# Nanobody mutations at a mixed polar and hydrophobic site on a lipoyl-binding domain

The target, a lipoyl-binding domain-containing protein from Chryseobacterium, presents methionine and phenylalanine side chains beside acidic residues and exposed backbone. A binder has to cover the hydrophobic groups while offering the polar ones partners to replace the water they lose.

Target sequence: MKIEEIRIPSMMGENVKVKKWYVKNNEMVKKNSLLVEIESGDFDMEINSNYSGKLKILLQEDSYGKTNDVLCTITY

Starting nanobody (VHH) sequence: QVQLQESGGGLVQAGGSLRLSCAASGNTSIIAAMGWYRQAPGKEREFVAGIRDTKTLYADSVKGRFTISRDNAKNTVYLQMNSLKPEDTAVYYCAAVSYFGAPEYWGQGTQVTVSS

Predicted complex (target, then binder):
């Protein structure tokens, strides 16, 4: 069992909104699945999965995080 | 694998200007955004500016003085630094973020020194 943590990239800064999850908590996702859109001001970024596995969401839609906060994990 | 190379750093008097460049090479198709960070001696690395497509983001401390831009044809980003202050003295790092969020890619850094 391996766990991949997907974190807010440092380029997004210290006030980052989780704009939209395209997948549900506990969903089985595939490599290259679109997971989440995050934003800081007018600057947005979409993050895809690099693994196939079970998704656990740690930062909910419409909540705020900062650089290196864990958005979700993928267990594979 | 993505490689980033900064250039354009140097010594400049307060009130002056410098233009930094960062060229990306390797598997550049996975790059979602690029930007600049800086680290002064004894301090943590801090965000300066980022660019994705035509959208830009700036740290409050540089807004209005620094401008980030991108030449999409050459996978190169620029940081135009105007009205430089001694507190802008730092090693400036180019960074890139992939569509997978990780890994983040970093250049080797270029020194900017602003004398009073």
């Amino acid at each position: 069992m391996k766990i991949e943590e997907i974190r807010i990239p440092s380029m997004m800064g210290e006030n980052v909104k989780v704009k939209k999850w395209y997948v549900k908590n506990n969903e089985m996702v595939k490599k290259n699945s679109l997971l989440v859109e995050i934003e800081s001001g007018d600057f947005d970024m979409e993050i895809n999965s690099n693994y196939s596995g079970k998704l656990k969401i740690l930062l909910q839609e419409d909540s705020y995080g900062k650089t290196n906060d864990v958005l979700c994990t993928i267990t594979y | 694998q993505v490689q980033l190379q900064e250039s354009g750093g140097g010594l400049v008097q307060a009130g002056g200007s410098l233009r930094l460049s960062c060229a990306a090479s390797g598997n550049t198709s996975i790059i979602a955004a690029m930007g600049w960070y800086r680290q002064a001696p004894g301090k943590e690395r801090e965000f300066v500016a980022g660019i994705r497509d035509t959208k830009t983001l700036y740290a409050d401390s540089v807004k209005g003085r620094f401008t980030i831009s991108r030449d999409n044809a050459k996978n190169t980003v620029y940081l135009q630094m105007n009205s430089l202050k001694p507190e802008d003295t730092a090693v400036y790092y180019c960074a890139a973020v992939s569509y997978f969020g990780a890994p983040e890619y970093w250049g080797q850094g270029t020194q900017v020194t602003v004398s009073s």

All structures and outcomes here are computed rather than measured, so real binding may differ. Numbering is sequential along each chain and follows no antibody scheme. Each variant is compared with the reference, the best design up to that point.

At the start, binder Y37, F47 and V97 surround target M11, and binder Y37 and E104 hydrogen-bond to target S10. CDR2 meets target F43 and D44, while CDR3 reaches target N48 to N50.

## G35→R

After G35→R in CDR1, the binder is predicted to hold the target more loosely than the reference does. The glycine only grazes target M11, and the arginine variant has no reliably modelled pose. A long, charged side chain probably fits poorly beside this methionine.

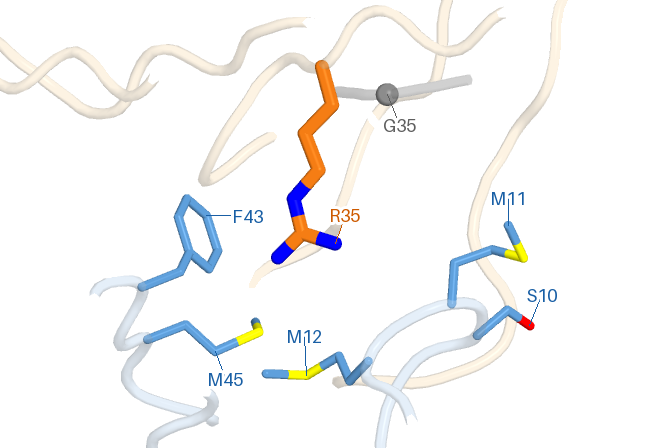
G35→R near target M11, F43 and M45, with the old side chain in gray, the new one in orange and target residues in blue. Dashes in these pictures mark polar contacts in a single prediction; some don't hold up in repeat predictions, and the text doesn't count them.

## T56→V

For the T56→V variant, predicted affinity holds steady. The CDR2 threonine makes marginal contact with target F43, and valine makes no consistent contact. Its hydroxyl appears dispensable, but the reference keeps T56.

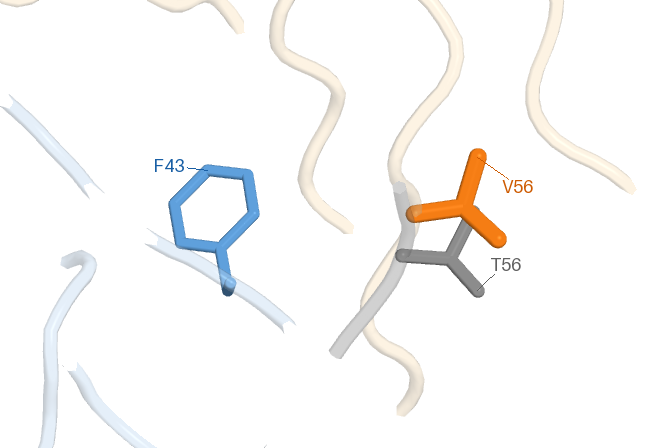
T56→V with target F43.

## G50→W

Introduced into CDR2, G50→W is a neutral change for predicted binding and is not retained. Glycine skims target M11 and F43, whereas tryptophan rests against M11, and binder A102 gains contacts with target R7. However, binder F47 leaves M11 and binder Y37 loses its hydrogen bond to target S10, so gains and losses may cancel.

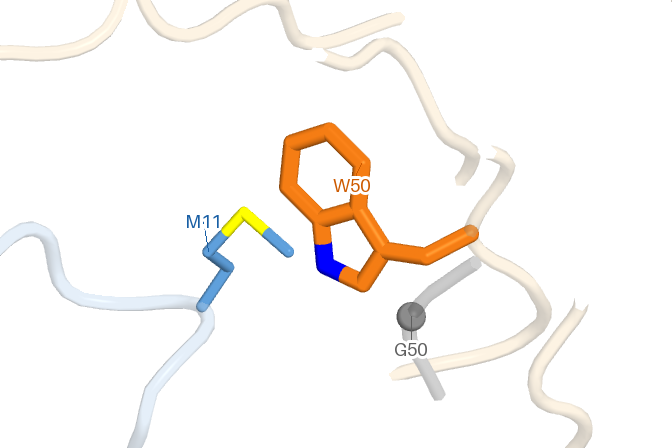
G50→W with target M11.

## F100→Q

With F100→Q in CDR3, the modelled hold on the target is looser. The phenylalanine lies against target N48, S49 and N50, while the glutamine variant cannot be placed with confidence. Although these target residues are polar, a flat ring may suit them better than a flexible amide.

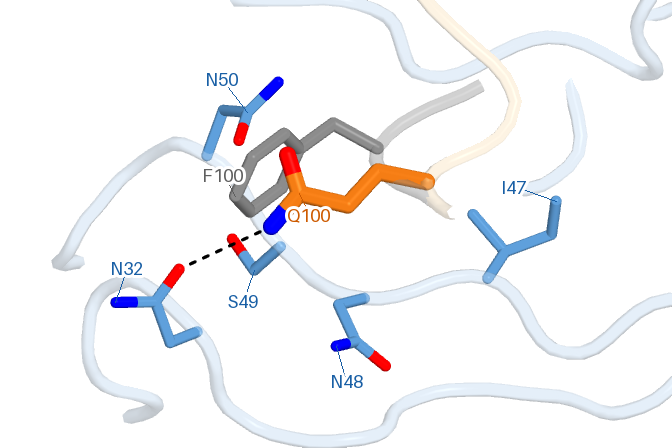
F100→Q with target N32 and I47 to N50.

## R52→W

Computed affinity declines for R52→W. The CDR2 arginine contacts target F43 and D44, forming both a salt bridge and a backbone hydrogen bond with D44. Tryptophan covers F43, D44 and M45, and binder A102 reaches target R7, but both polar links disappear. The added packing apparently cannot replace them.

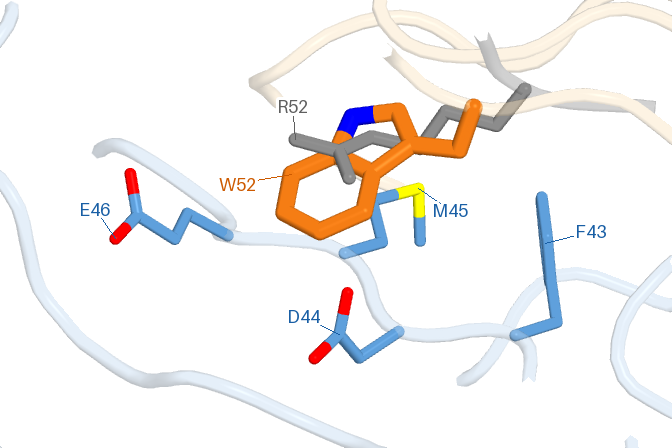
R52→W with target F43 to E46.

## Y99→R

In CDR3, Y99→R improves predicted binding and enters the reference. Both residues form a backbone-to-backbone hydrogen bond with target N48, and the contact gained is elsewhere, between binder K55 and target D44. A positive charge near target E46 may help, although the contacts do not establish a cause.

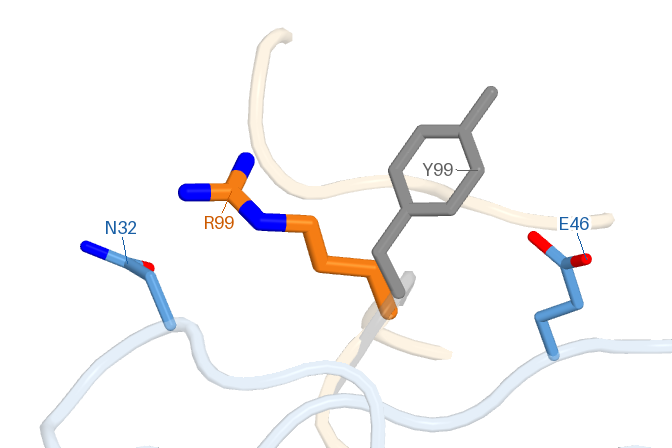
Y99→R with target N32 and E46.

## G35→Y

After G35→Y, the binder is expected to grip the target less tightly than the reference does. Tyrosine presses against target M11 and F43, where glycine only brushes M11. Binder E104 and W106 also meet M11, but binder V97 loses it, suggesting that the ring disturbs the existing fit around the methionine.

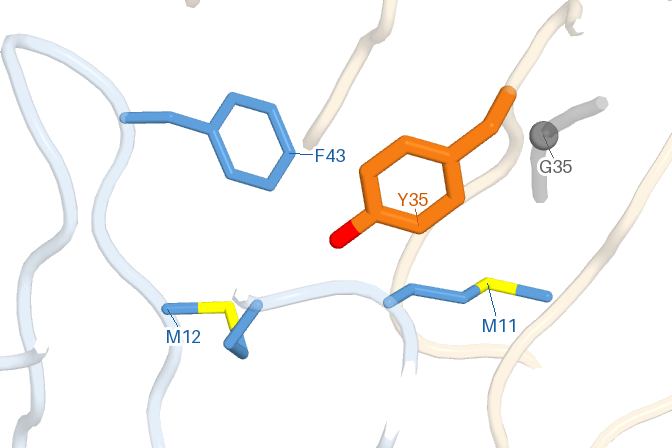
G35→Y with target M11, M12 and F43.

## R99→N

For R99→N, predicted affinity falls. The backbone bond to target N48 survives, but binder K55 no longer packs against target D44. Since tyrosine, arginine and asparagine all make that backbone bond, arginine's advantage may come from its charge and reach.

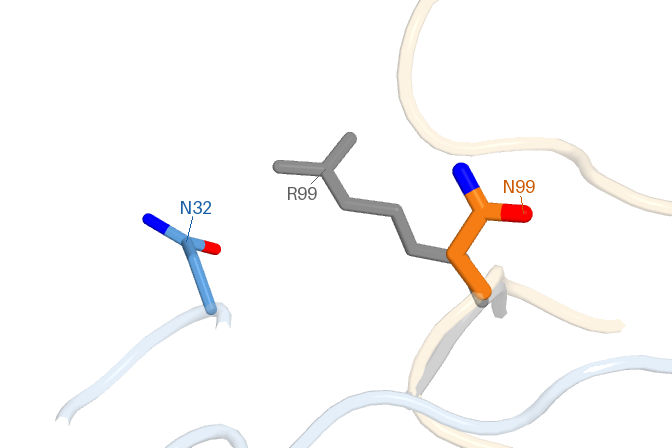
R99→N with target N32.

## L57→R

The CDR2 mutation L57→R is a gain for modelled binding and joins R99 in the reference. Leucine simply packs against target F43. Arginine preserves that contact and adds a hydrogen bond to the backbone of target M11. Its long chain plausibly does the work of leucine while its tip satisfies a carbonyl.

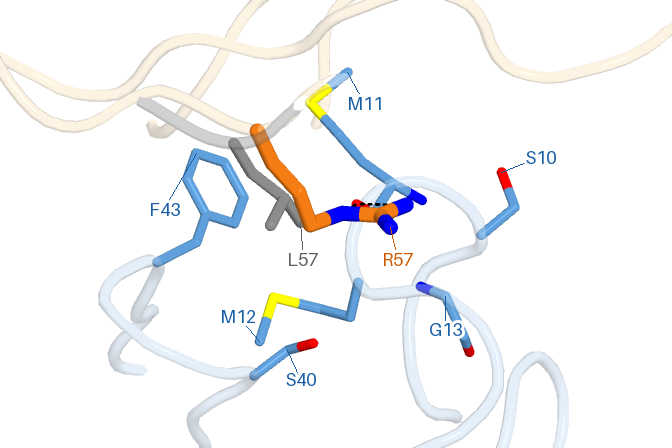
L57→R with target S10 to G13, S40 and F43.

## A32→Q

With A32→Q in CDR1, the binder is predicted to hold on more tightly, and the mutation is carried forward. Alanine hardly reaches target M45, whereas glutamine lies against it and hydrogen-bonds to the backbone of target E46. Binder R52 also gains a salt bridge with E46, while binder R99 loses a hydrogen bond to target N32. An amide on a longer side chain seems well matched to this strand's hydrophobic and polar groups.

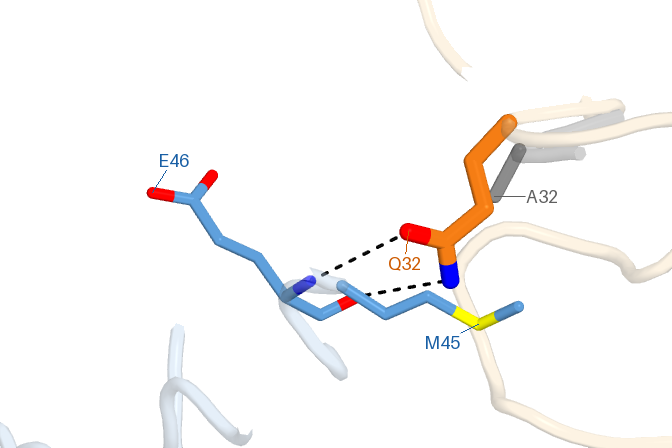
A32→Q with target M45 and E46.

## F100→A

Predicted affinity drops sharply for F100→A. Of the contacts that phenylalanine makes with target N48, S49 and N50, alanine keeps only the one with N50. A methyl group is probably too small to cover this stretch.

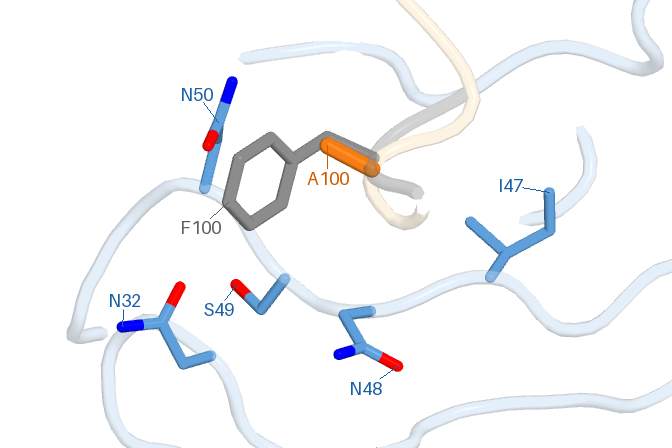
F100→A with target N32 and I47 to N50.

## P103→D

Placed in CDR3, P103→D is neutral for computed binding, so the proline stays. Proline has no stable target contact, and aspartate brings a like charge near target E4. Binder R99 gains a salt bridge with target E46 and packing against N48, and binder R52 bonds to the target D44 backbone, but binder F100 loses target S49 and N50. These effects may offset one another.

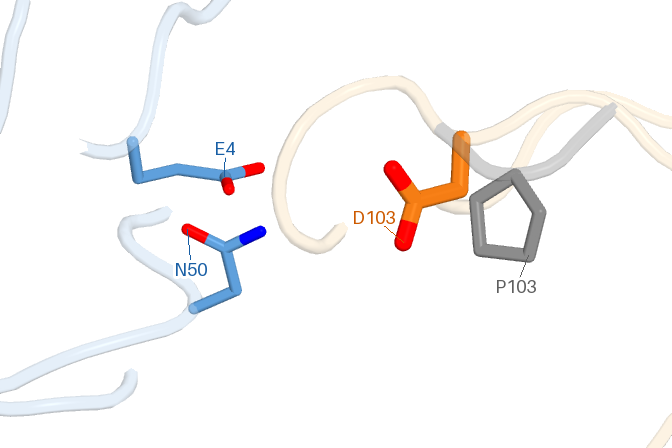
P103→D with target E4 and N50.

## G35→A

After G35→A, the predicted hold is weaker than that of the reference. Alanine turns the glancing contact with target M11 into direct packing, with no other contact change to explain the decline. Even a methyl group may crowd the methionine, or the binder's backbone may prefer glycine here.

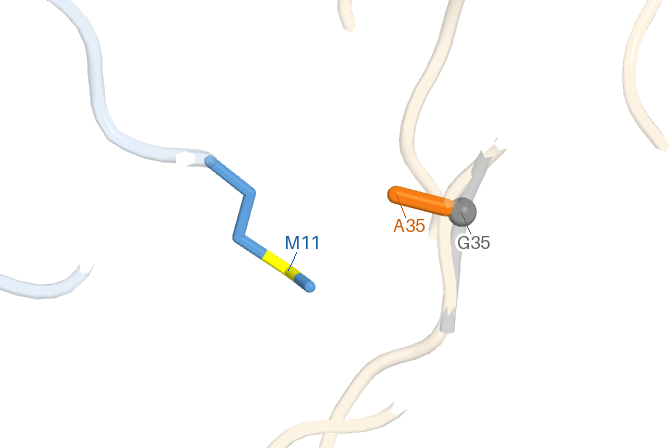
G35→A with target M11.

## F100→M

For F100→M, modelled affinity declines. Methionine keeps the contacts with target N48 and N50 but misses S49. At target S10, binder E104 gains packing while binder Y37 loses a hydrogen bond. Taken with glutamine and alanine, this suggests that the ring's shape matters beyond hydrophobicity alone.

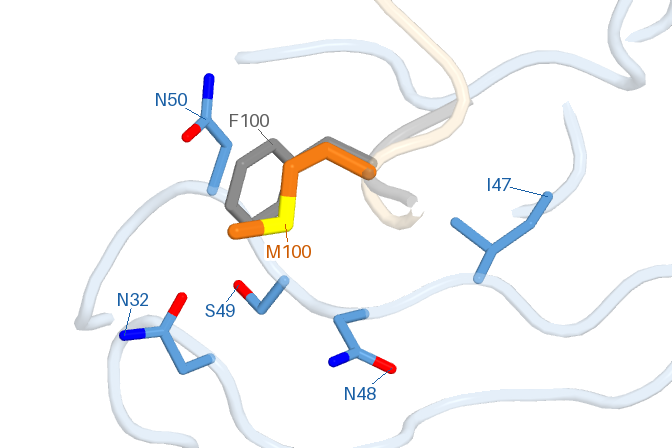
F100→M with target N32 and I47 to N50.

## A33→V

In CDR1, A33→V is a setback for predicted binding. Alanine lightly touches target M11 and M45, whereas valine packs against both and against F43. Binder R52 gains a hydrogen bond to the target D44 backbone and binder R99 one to target N32, but R52 loses target M45. The branched side chain may crowd a space already well filled.

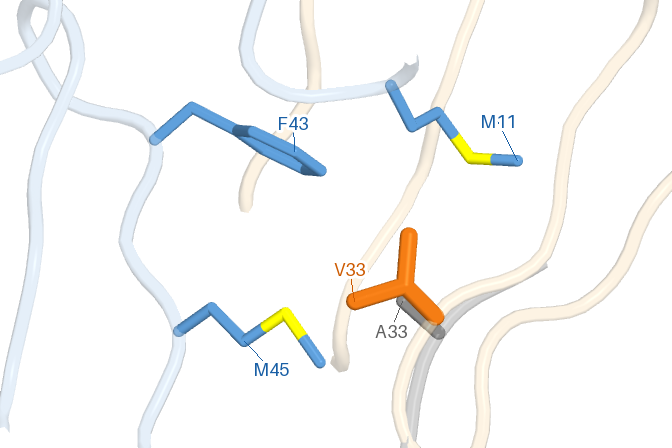
A33→V with target M11, F43 and M45.

## G35→Y with Q32, R57 and R99

When G35→Y is made in the current reference, the binder is predicted to hold the target far more loosely. Tyrosine again replaces a faint contact with packing on target M11 and F43. This time binder Y37 loses its hydrogen bond to target S10, while binder E104 gains packing there. Every replacement tried for G35 fares worse, consistent with there being no room to spare.

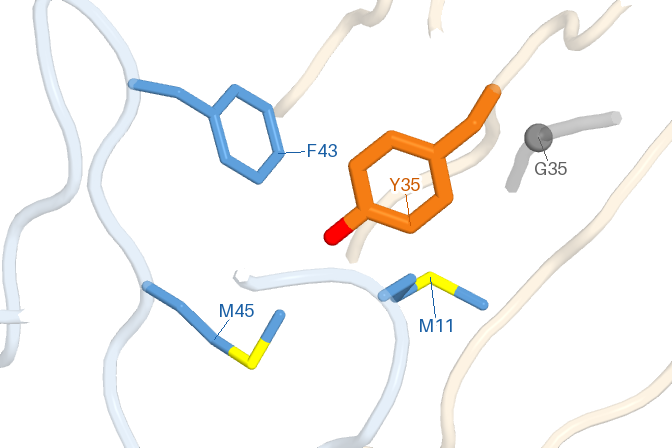
G35→Y with target M11, F43 and M45.

## R57→I

Computed affinity decreases with R57→I. Isoleucine retains the contact with target F43 but cannot hydrogen-bond to the target M11 backbone, and a new bond from binder R52 to the target D44 backbone does not appear to compensate. Leucine and isoleucine both trail arginine, which supports a role for its polar tip.

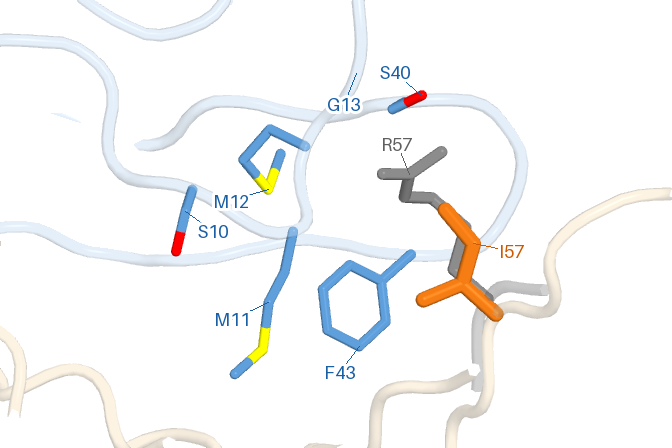
R57→I with target S10 to G13, S40 and F43.

## R52→Y

Introduced into this binder, R52→Y is a large setback for predicted binding. Arginine packs against target F43 and M45 and forms salt bridges with D44 and E46. Tyrosine contacts F43, D44 and M45 and bonds to the D44 backbone, but offers no charge. Binder R57 gains hydrogen bonds to target S40 and the M12 backbone, binder A102 reaches target R7, and binder F47 loses target M11. As with tryptophan, the missing charge pairing is the likeliest cause.

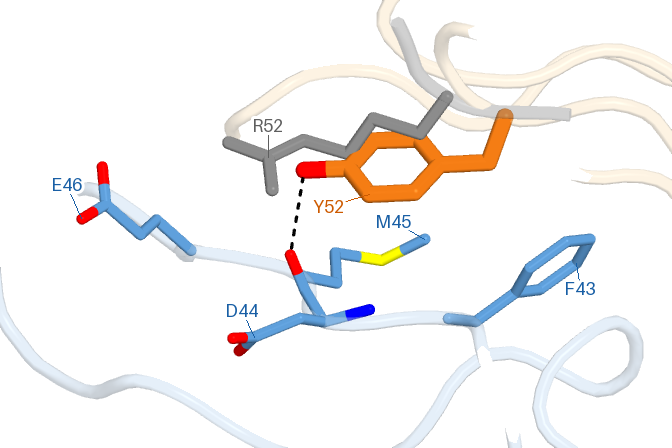
R52→Y with target F43 to E46.

## The resulting design

The best design combines A32→Q, L57→R and Y99→R. It is predicted to bind far better than the starting nanobody, with a confidently modelled interface.

Final sequence: QVQLQESGGGLVQAGGSLRLSCAASGNTSIIQAMGWYRQAPGKEREFVAGIRDTKTRYADSVKGRFTISRDNAKNTVYLQMNSLKPEDTAVYYCAAVSRFGAPEYWGQGTQVTVSS

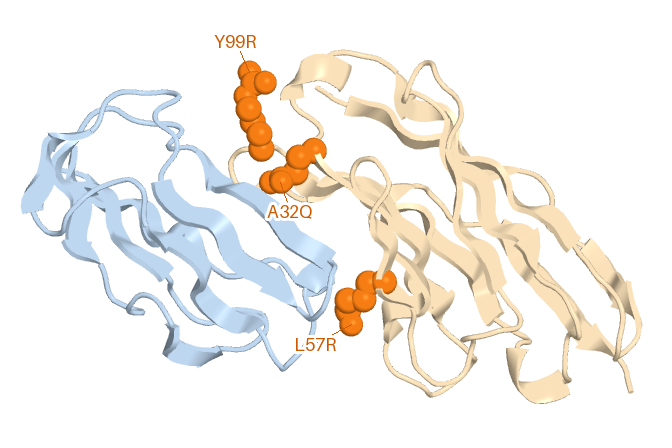
The final complex, with the target in pale blue, the binder in pale orange and side chains that differ from the start as orange spheres.

## What the predictions favor

Around target P9, S10 and M11, the predictions favor the existing arrangement: binder Y37, F47 and V97 packing against M11, with Y37 and E104 hydrogen-bonding to S10. Binder G35 and A33 are best left small, since added bulk there makes more contact yet lowers predicted affinity.

Along target F43 to E46, the favored side chains combine packing with a polar tip. Binder R52 pairs with D44 and E46, and K55 with D44. Binder R57 links F43 to the M11 backbone, and Q32 covers M45 while bonding to the E46 backbone. Aromatic replacements at 52 and aliphatic residues at 57 give up such interactions and are disfavored.

At target N48 to N50, the predictions favor arginine at binder position 99, whose backbone pairs with N48, and phenylalanine at 100, where smaller or more flexible residues fare worse. The mutations tried at binder positions 50, 56 and 103 offer no predicted gain. Overall, this target appears to reward side chains that reach its backbone and acidic groups while leaving the fit around M11 undisturbed.